Researcher: The site on the pilin FimA features a tryptophan, a broad aromatic side chain on one of the target's strands. We have a 76-residue minibinder to set against it.

The target sequence is: MRQVTRQSALFFSVLLSVALPASATDNGNVHFQGQVVNTGCSVSAESQDQIVHMGQIRNNQFAATGDWAAPTAFQITLEDCDTSVSQRAGVLFSGESDAKDPQVFRAGYGAGAAQGVGVGIFDASGHLLIPDTAPPWYAPLQNGENVLRFMAKYRSTQEHVQAGTADAQVWFNVVYQ

The starting binder is: MSYDFDSVINNPFISNGPGPVVLANRLRGRDGKYYLIVKYIDKDGVRVELYEFDTEQEQLEFARRKVREAMEALRQ

Backbone model:
Amino acid sequence: MRQVTRQSALFFSVLLSVALPASATDNGNVHFQGQVVNTGCSVSAESQDQIVHMGQIRNNQFAATGDWAAPTAFQITLEDCDTSVSQRAGVLFSGESDAKDPQVFRAGYGAGAAQGVGVGIFDASGHLLIPDTAPPWYAPLQNGENVLRFMAKYRSTQEHVQAGTADAQVWFNVVYQ
Amino acid sequence: MSYDFDSVINNPFISNGPGPVVLANRLRGRDGKYYLIVKYIDKDGVRVELYEFDTEQEQLEFARRKVREAMEALRQ
Repeated sequence: MRQVTRQSALFFSVLLSVALPASATDNGNVHFQGQVVNTGCSVSAESQDQIVHMGQIRNNQFAATGDWAAPTAFQITLEDCDTSVSQRAGVLFSGESDAKDPQVFRAGYGAGAAQGVGVGIFDASGHLLIPDTAPPWYAPLQNGENVLRFMAKYRSTQEHVQAGTADAQVWFNVVYQ
Repeated sequence: MSYDFDSVINNPFISNGPGPVVLANRLRGRDGKYYLIVKYIDKDGVRVELYEFDTEQEQLEFARRKVREAMEALRQ
């Protein structure tokens, strides 16, 4: 494993080349050039590095373990789809699962974190997408642009939810048929 | 150093309030190696780290640990 650390010039050149002064790395230019490597589509830039804002969690939003709250829609846009190559697509979401409920992602890290909540992700057909599990449903594709729609919700994973920060980091990759 | 990637595993970062954000992108390079880009975004700007791995398993194991540690540190 090798670490390369870069001082951010930020904003702009976030996904482009950055010249960094680092003792562990070359001081030359470093270029980040991402490609979506698929047999069907490209993931849009807006869908990469997405932030889904779900709002605050209050204790009284959950009456019992397993209750859902704070529904928040989000989407992943696929570009340049070619239906002669792939006819359907779904999304595999990956990340750390909740310690008590493996059907949802862990939410809340560090001091002041909420206790007893996780994040569940639903596809457009209403299926709960289990962490690190192949999607149970694939959306039909059209040539060109396709929008895959999802719903994120908080779920209580214990009887008494403690309010706090409930951030989650989730990865996704597109799966084709 | 220039990196060309064959695949990008993207994220949504899910947040319930304002504050600093950690975004992590898992990538496969044309050289057959695996990379992790970690971005720290706060009111002062963006800081970027890059990590290189020989296997996907090493990348994933590191990414899970690194992201957990980074998210915990944001809340210290």

How does it sit?

Modeller: Its first strand runs between the target strands around V52 and V170, pairing with both through backbone hydrogen bonds. Its helix covers that tryptophan, W171, and reaches the target loop at Y109. Every structure and outcome here is an in silico prediction, with binding judged from a modelled interface rather than measured. Each variant is compared with the template, meaning the best design so far.

Researcher: What does R75I do, near the binder's C-terminus?

Modeller: Predicted affinity is much lower. The arginine lies against the target's Y109, G110 and T165 and forms a salt bridge with D167. Isoleucine has neither its reach nor its charge, which may explain the loss, though the variant has no reliable placement to inspect.

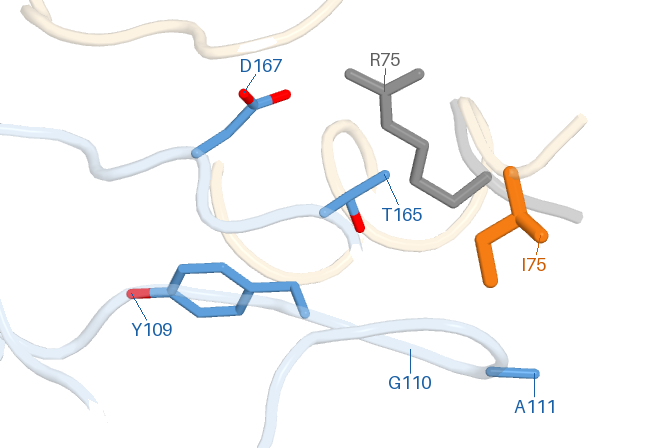
R75I near target Y109, G110, T165 and D167, with the old side chain gray, the new one orange and target residues blue. Dashes in these pictures mark polar contacts in a single prediction; some don't hold up in repeat predictions, and the text doesn't count them.

Researcher: And K39H, on the binder's third strand?

Modeller: It is predicted to diminish binding sharply. Lysine forms a salt bridge with target D49, whereas the histidine variant finds no convincing position. Histidine is shorter and mostly neutral, so it is probably a poor partner for that carboxylate.

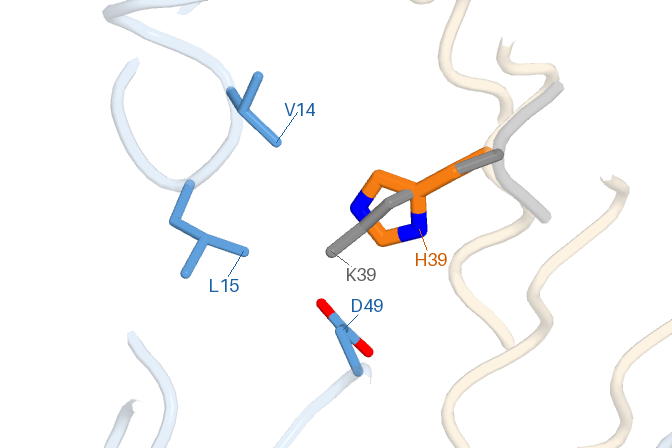
K39H laid onto the template's pose, with target V14, L15 and D49.

Researcher: What about F62E in the helix?

Modeller: Predicted affinity falls a long way. The contacts don't explain it: F62 has no consistent partner on the target, and the variant's docking is uncertain. The ring may support the binder's own fold.

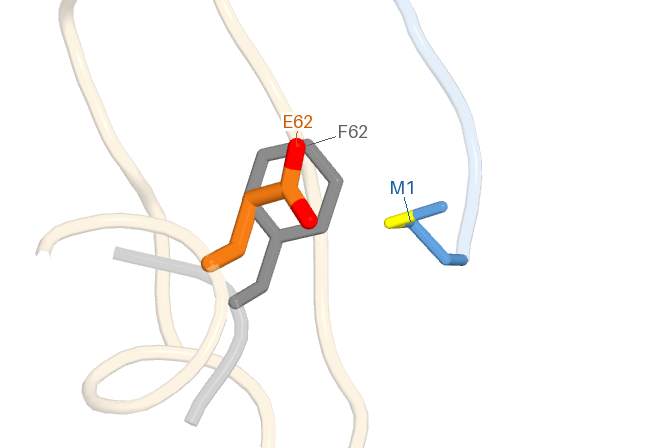
F62E laid onto the template's pose, with target M1.

Researcher: How does F13D fare in the first strand?

Modeller: Predicted affinity is far lower. F13 makes backbone hydrogen bonds with target Q50 and V52 and rests against I51 and D167. The variant has no dependable pose. Aspartate could in principle keep those bonds, but it favors strands less, removes the ring and would put a negative charge near D167.

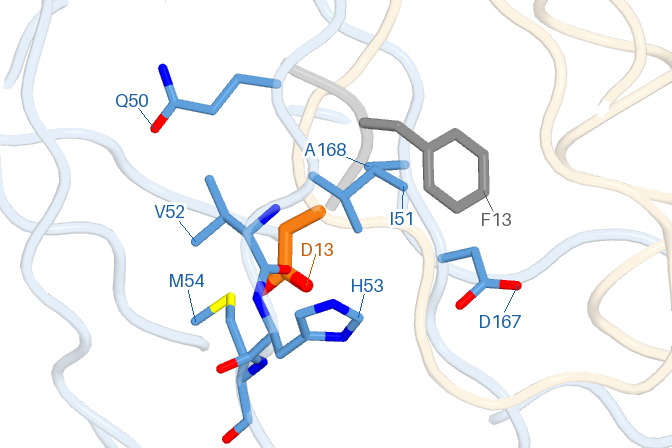
F13D laid onto the template's pose, with target Q50, I51, V52 and D167.

Researcher: What happens with N25S, on the second strand?

Modeller: Predicted affinity is about the same, and the template stays. Asparagine hydrogen bonds to target D49, while serine only grazes D49 and W171 in a shifted pose. That bond appears dispensable, or the shift makes up for it.

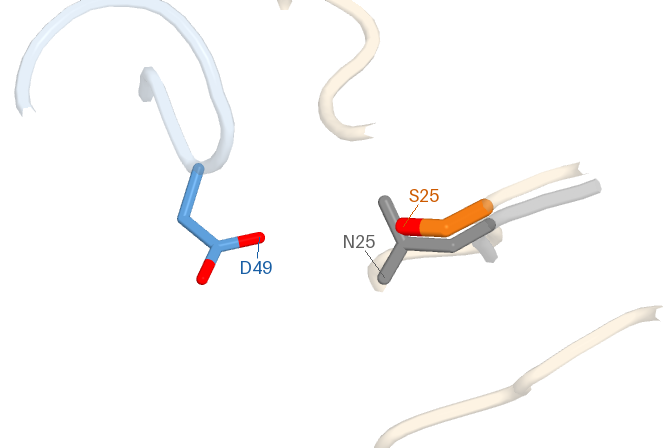
N25S beside target D49.

Researcher: And N11S, back on the first strand?

Modeller: It is predicted to boost binding, and becomes the template. Asparagine lies against target W171 and has a backbone hydrogen bond with Q50. As the pose shifts, serine keeps W171, loses the Q50 bond and hydrogen bonds to Q169. A smaller polar side chain may fit more comfortably beside the tryptophan.

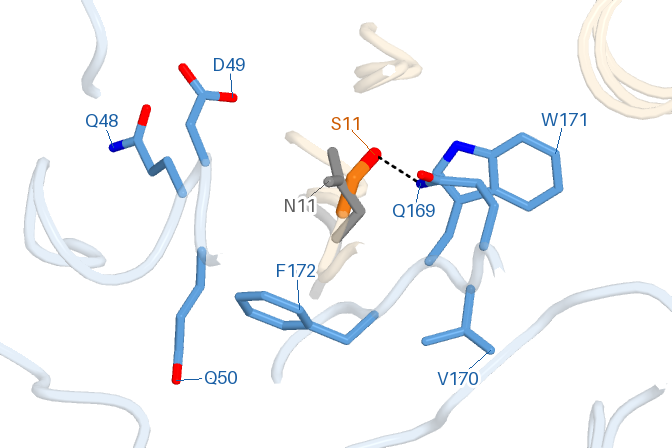
N11S with target Q50, Q169 and W171.

Researcher: What does N10E do next door?

Modeller: Predicted affinity drops steeply. N10 nestles against target Q48 and F172 and pairs with the backbone of F172. The variant can't be placed with confidence, but a longer, charged side chain could be costly to shield from water beside that aromatic ring.

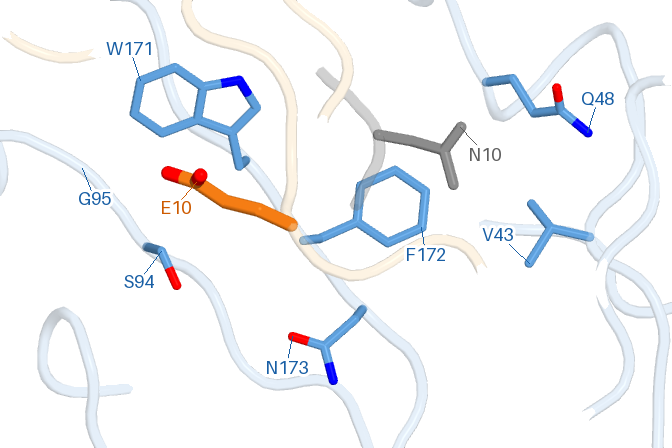
N10E laid onto the template's pose, with target V43, Q48 and F172.

Researcher: What about V21A, on the second strand?

Modeller: Predicted affinity is higher, so the template now carries V21A along with N11S. Valine and alanine both touch target I51, and elsewhere the binder's N16 loses a backbone hydrogen bond to D167. Those contacts don't account for the gain, though less bulk might let the strands settle better.

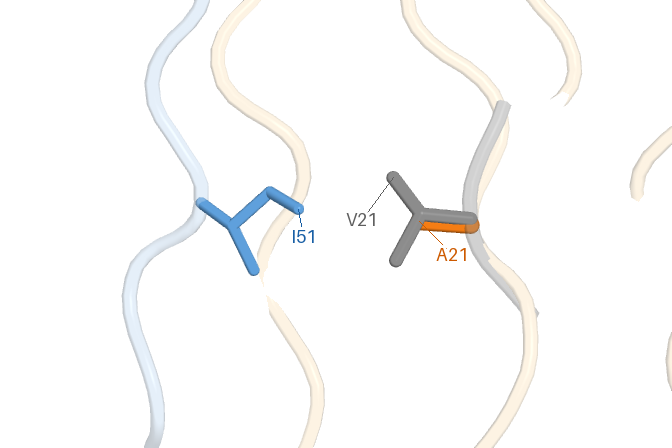
V21A beside target I51, with the old binder laid onto the new pose.

Researcher: How about the charge reversal E49R, on the binder's fourth strand?

Modeller: It is predicted to diminish binding greatly. Glutamate touches target A24, while arginine forms a salt bridge with target D26. The pose moves, however, and the binder's A21 leaves I51. The new charge pair may come at the expense of the fit elsewhere.

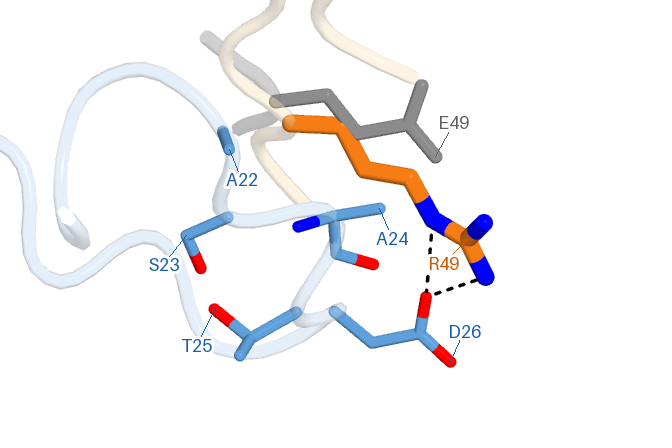
E49R with target A24 and D26.

Researcher: What follows from I14V, in the first strand?

Modeller: Predicted affinity is lower. Isoleucine fits among target V52, M54, V119 and A168. Valine keeps M54, A168 and the backbone bond to A168, but no longer reaches V52 or V119. The pose shifts, and binder A21 again parts from I51. Being a carbon shorter, valine probably underfills this hydrophobic pocket.

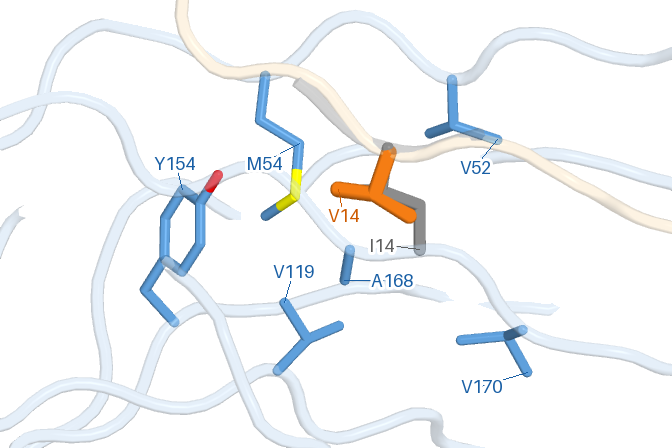
I14V among target V52, M54, V119 and A168.

Researcher: And F13D on the current template?

Modeller: Predicted affinity is again far lower. F13 has the same backbone partners and still rests on target I51 and D167, and the variant again lacks a trustworthy pose. The edits carried forward don't make aspartate tolerable here.

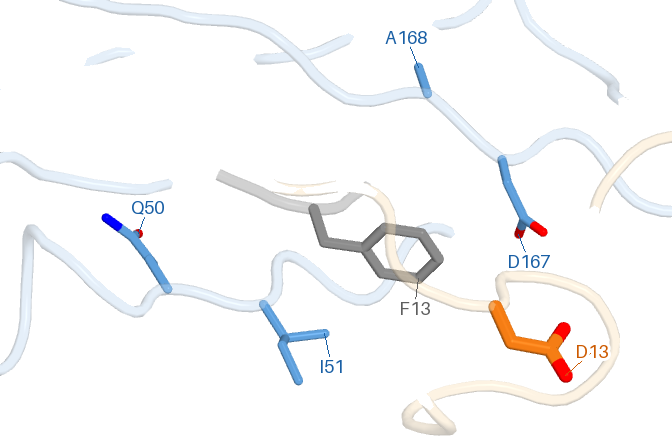
F13D laid onto the template's pose, with target Q50, I51, D167 and A168.

Researcher: What does P12L do?

Modeller: It is predicted to boost binding strongly, and joins the template. Proline touches target V170 and F172. Leucine keeps F172 and the backbone bond to V170, and extends to Q50, F74 and F93. It probably fills an aromatic pocket that proline leaves partly empty, and it suits a strand better. The gain comes even though binder S11 loses its hydrogen bond to Q169 and I14 stops nestling against A168.

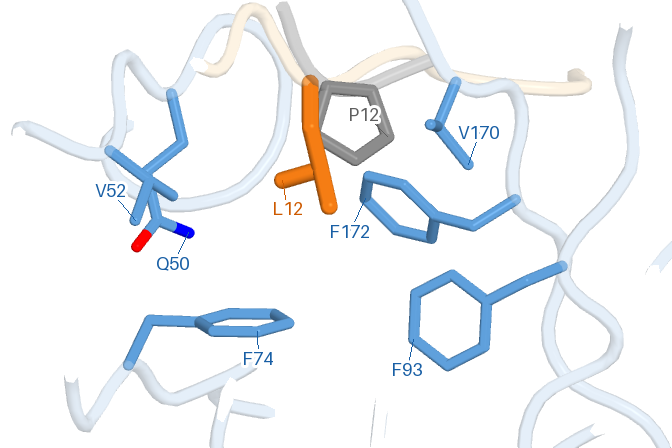
P12L with target Q50, F74, F93, V170 and F172.

Researcher: And S15H, at the end of that strand?

Modeller: Predicted affinity goes down. Both residues pair with the backbone of target V52 and M54, but histidine gives up serine's hydrogen bond to D167 and leans on I51 and H53. Elsewhere, the binder's S11 gains a backbone bond with Q48, F13 meets A168, N16 swaps a backbone bond from Y154 to D167, and L50 leaves V4. With so much rearranged the cause is unclear, but the small hydroxyl seems to suit this spot better than a ring.

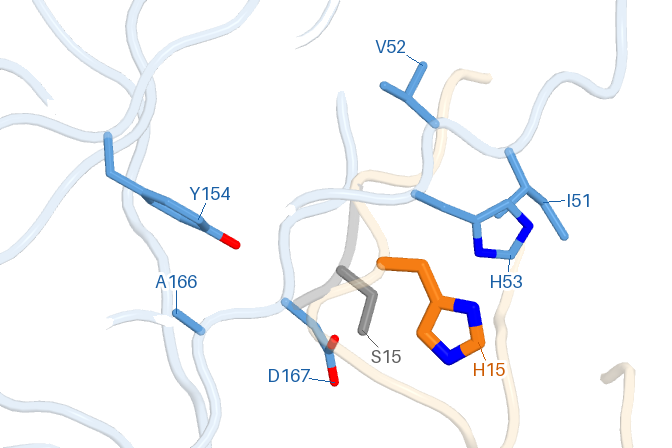
S15H with target I51, V52, H53 and D167.

Researcher: What about N10S?

Modeller: Predicted affinity is essentially unchanged, so the template stands. Serine keeps asparagine's contacts with target Q48 and F172, including the backbone bond. New backbone bonds from binder Y3 to Q33 and from S11 to Q48 bring no clear benefit. Set beside N10E, this suggests that the position accepts compact, neutral side chains.

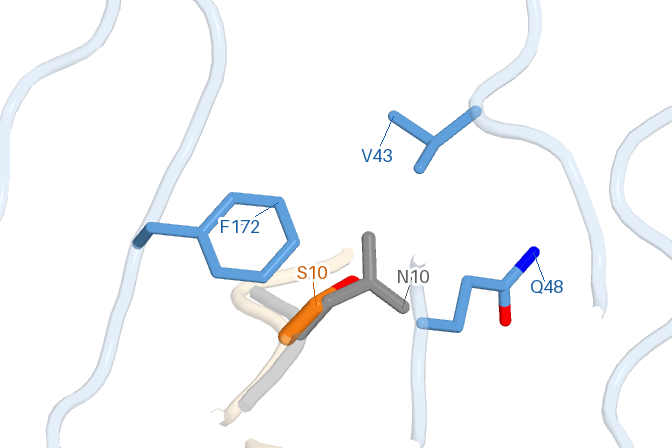
N10S with target V43, Q48 and F172.

Researcher: How does S11R fare?

Modeller: Predicted affinity is much lower. Serine touches W171 at this stage. Arginine keeps that contact and adds Q169, a salt bridge with D49 and backbone bonds with Q48 and Q50, while binder N10, L12 and F13 also gain partners. But the binder's F5, V8 and I9 lose target G34, V36 and W171, respectively. The bulky side chain may dislodge that preceding stretch, which fits serine also outperforming asparagine here.

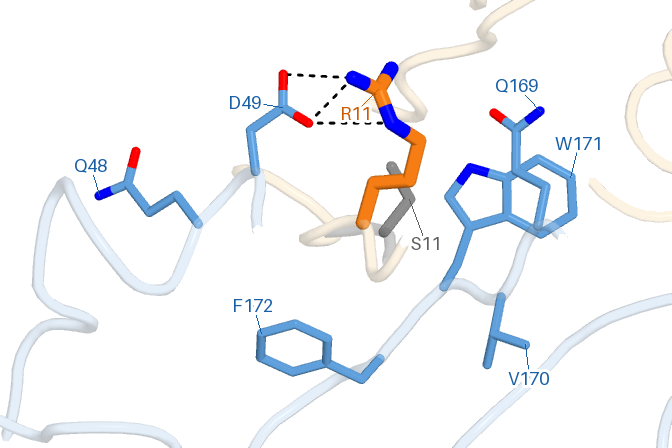
S11R with target Q48, D49, Q169 and W171.

Researcher: What happens with F62Q in the helix?

Modeller: It is predicted to diminish binding severely. In this template F62 touches target M1, and so does glutamine. Yet the pose shifts, binder I14 loses V52 and binder R64 loses W171. Since neutral glutamine and glutamate both fare poorly, charge alone is an unlikely cause. The ring may hold the helix against the rest of the binder.

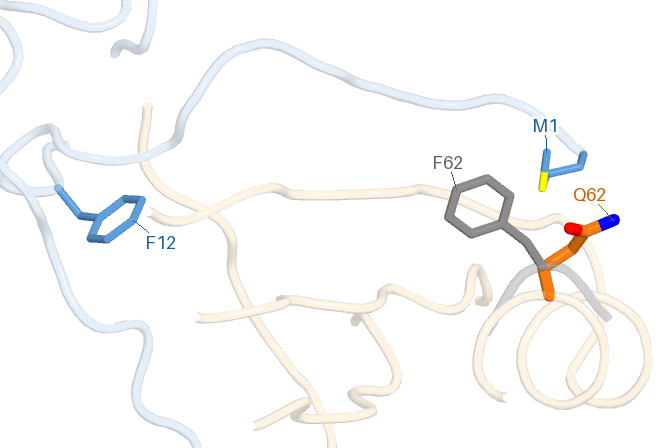
F62Q with target M1 and F12.

Researcher: Which design comes out best overall?

Modeller: The one carrying N11S, P12L and V21A. Its modelled interface is confident, and its predicted affinity is far higher than the starting binder's.

Its sequence is: MSYDFDSVINSLFISNGPGPAVLANRLRGRDGKYYLIVKYIDKDGVRVELYEFDTEQEQLEFARRKVREAMEALRQ

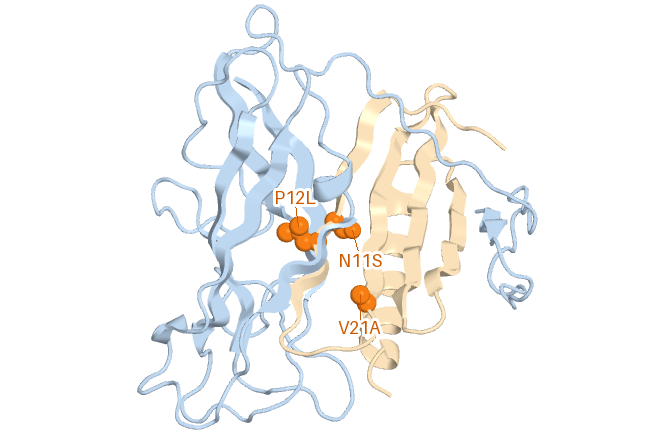
The whole final complex, with the target pale blue, the binder pale orange and the side chains that differ from the start as orange spheres.

Researcher: So what does this target want from a binder?

Modeller: The predictions favor a strand, binder positions 10 to 15, paired with the target backbone on both sides. It does best with leucine at 12 reaching the target's F74, F93 and F172, isoleucine at 14 reaching V52, M54 and V119, and phenylalanine at 13 over I51. Compact, neutral polar residues suit 10, 11 and 15, and alanine suits 21. Around that strand, the predictions favor keeping binder K39 opposite target D49, R75 opposite D167, and F62 in the helix that covers W171.

They disfavor acids at 10 and 13, bulk at 11 and 15, a shorter side chain at 14, polar replacements at 62 and arginine at 49. A new salt bridge is no guarantee of higher predicted affinity when existing hydrophobic contacts are lost with it.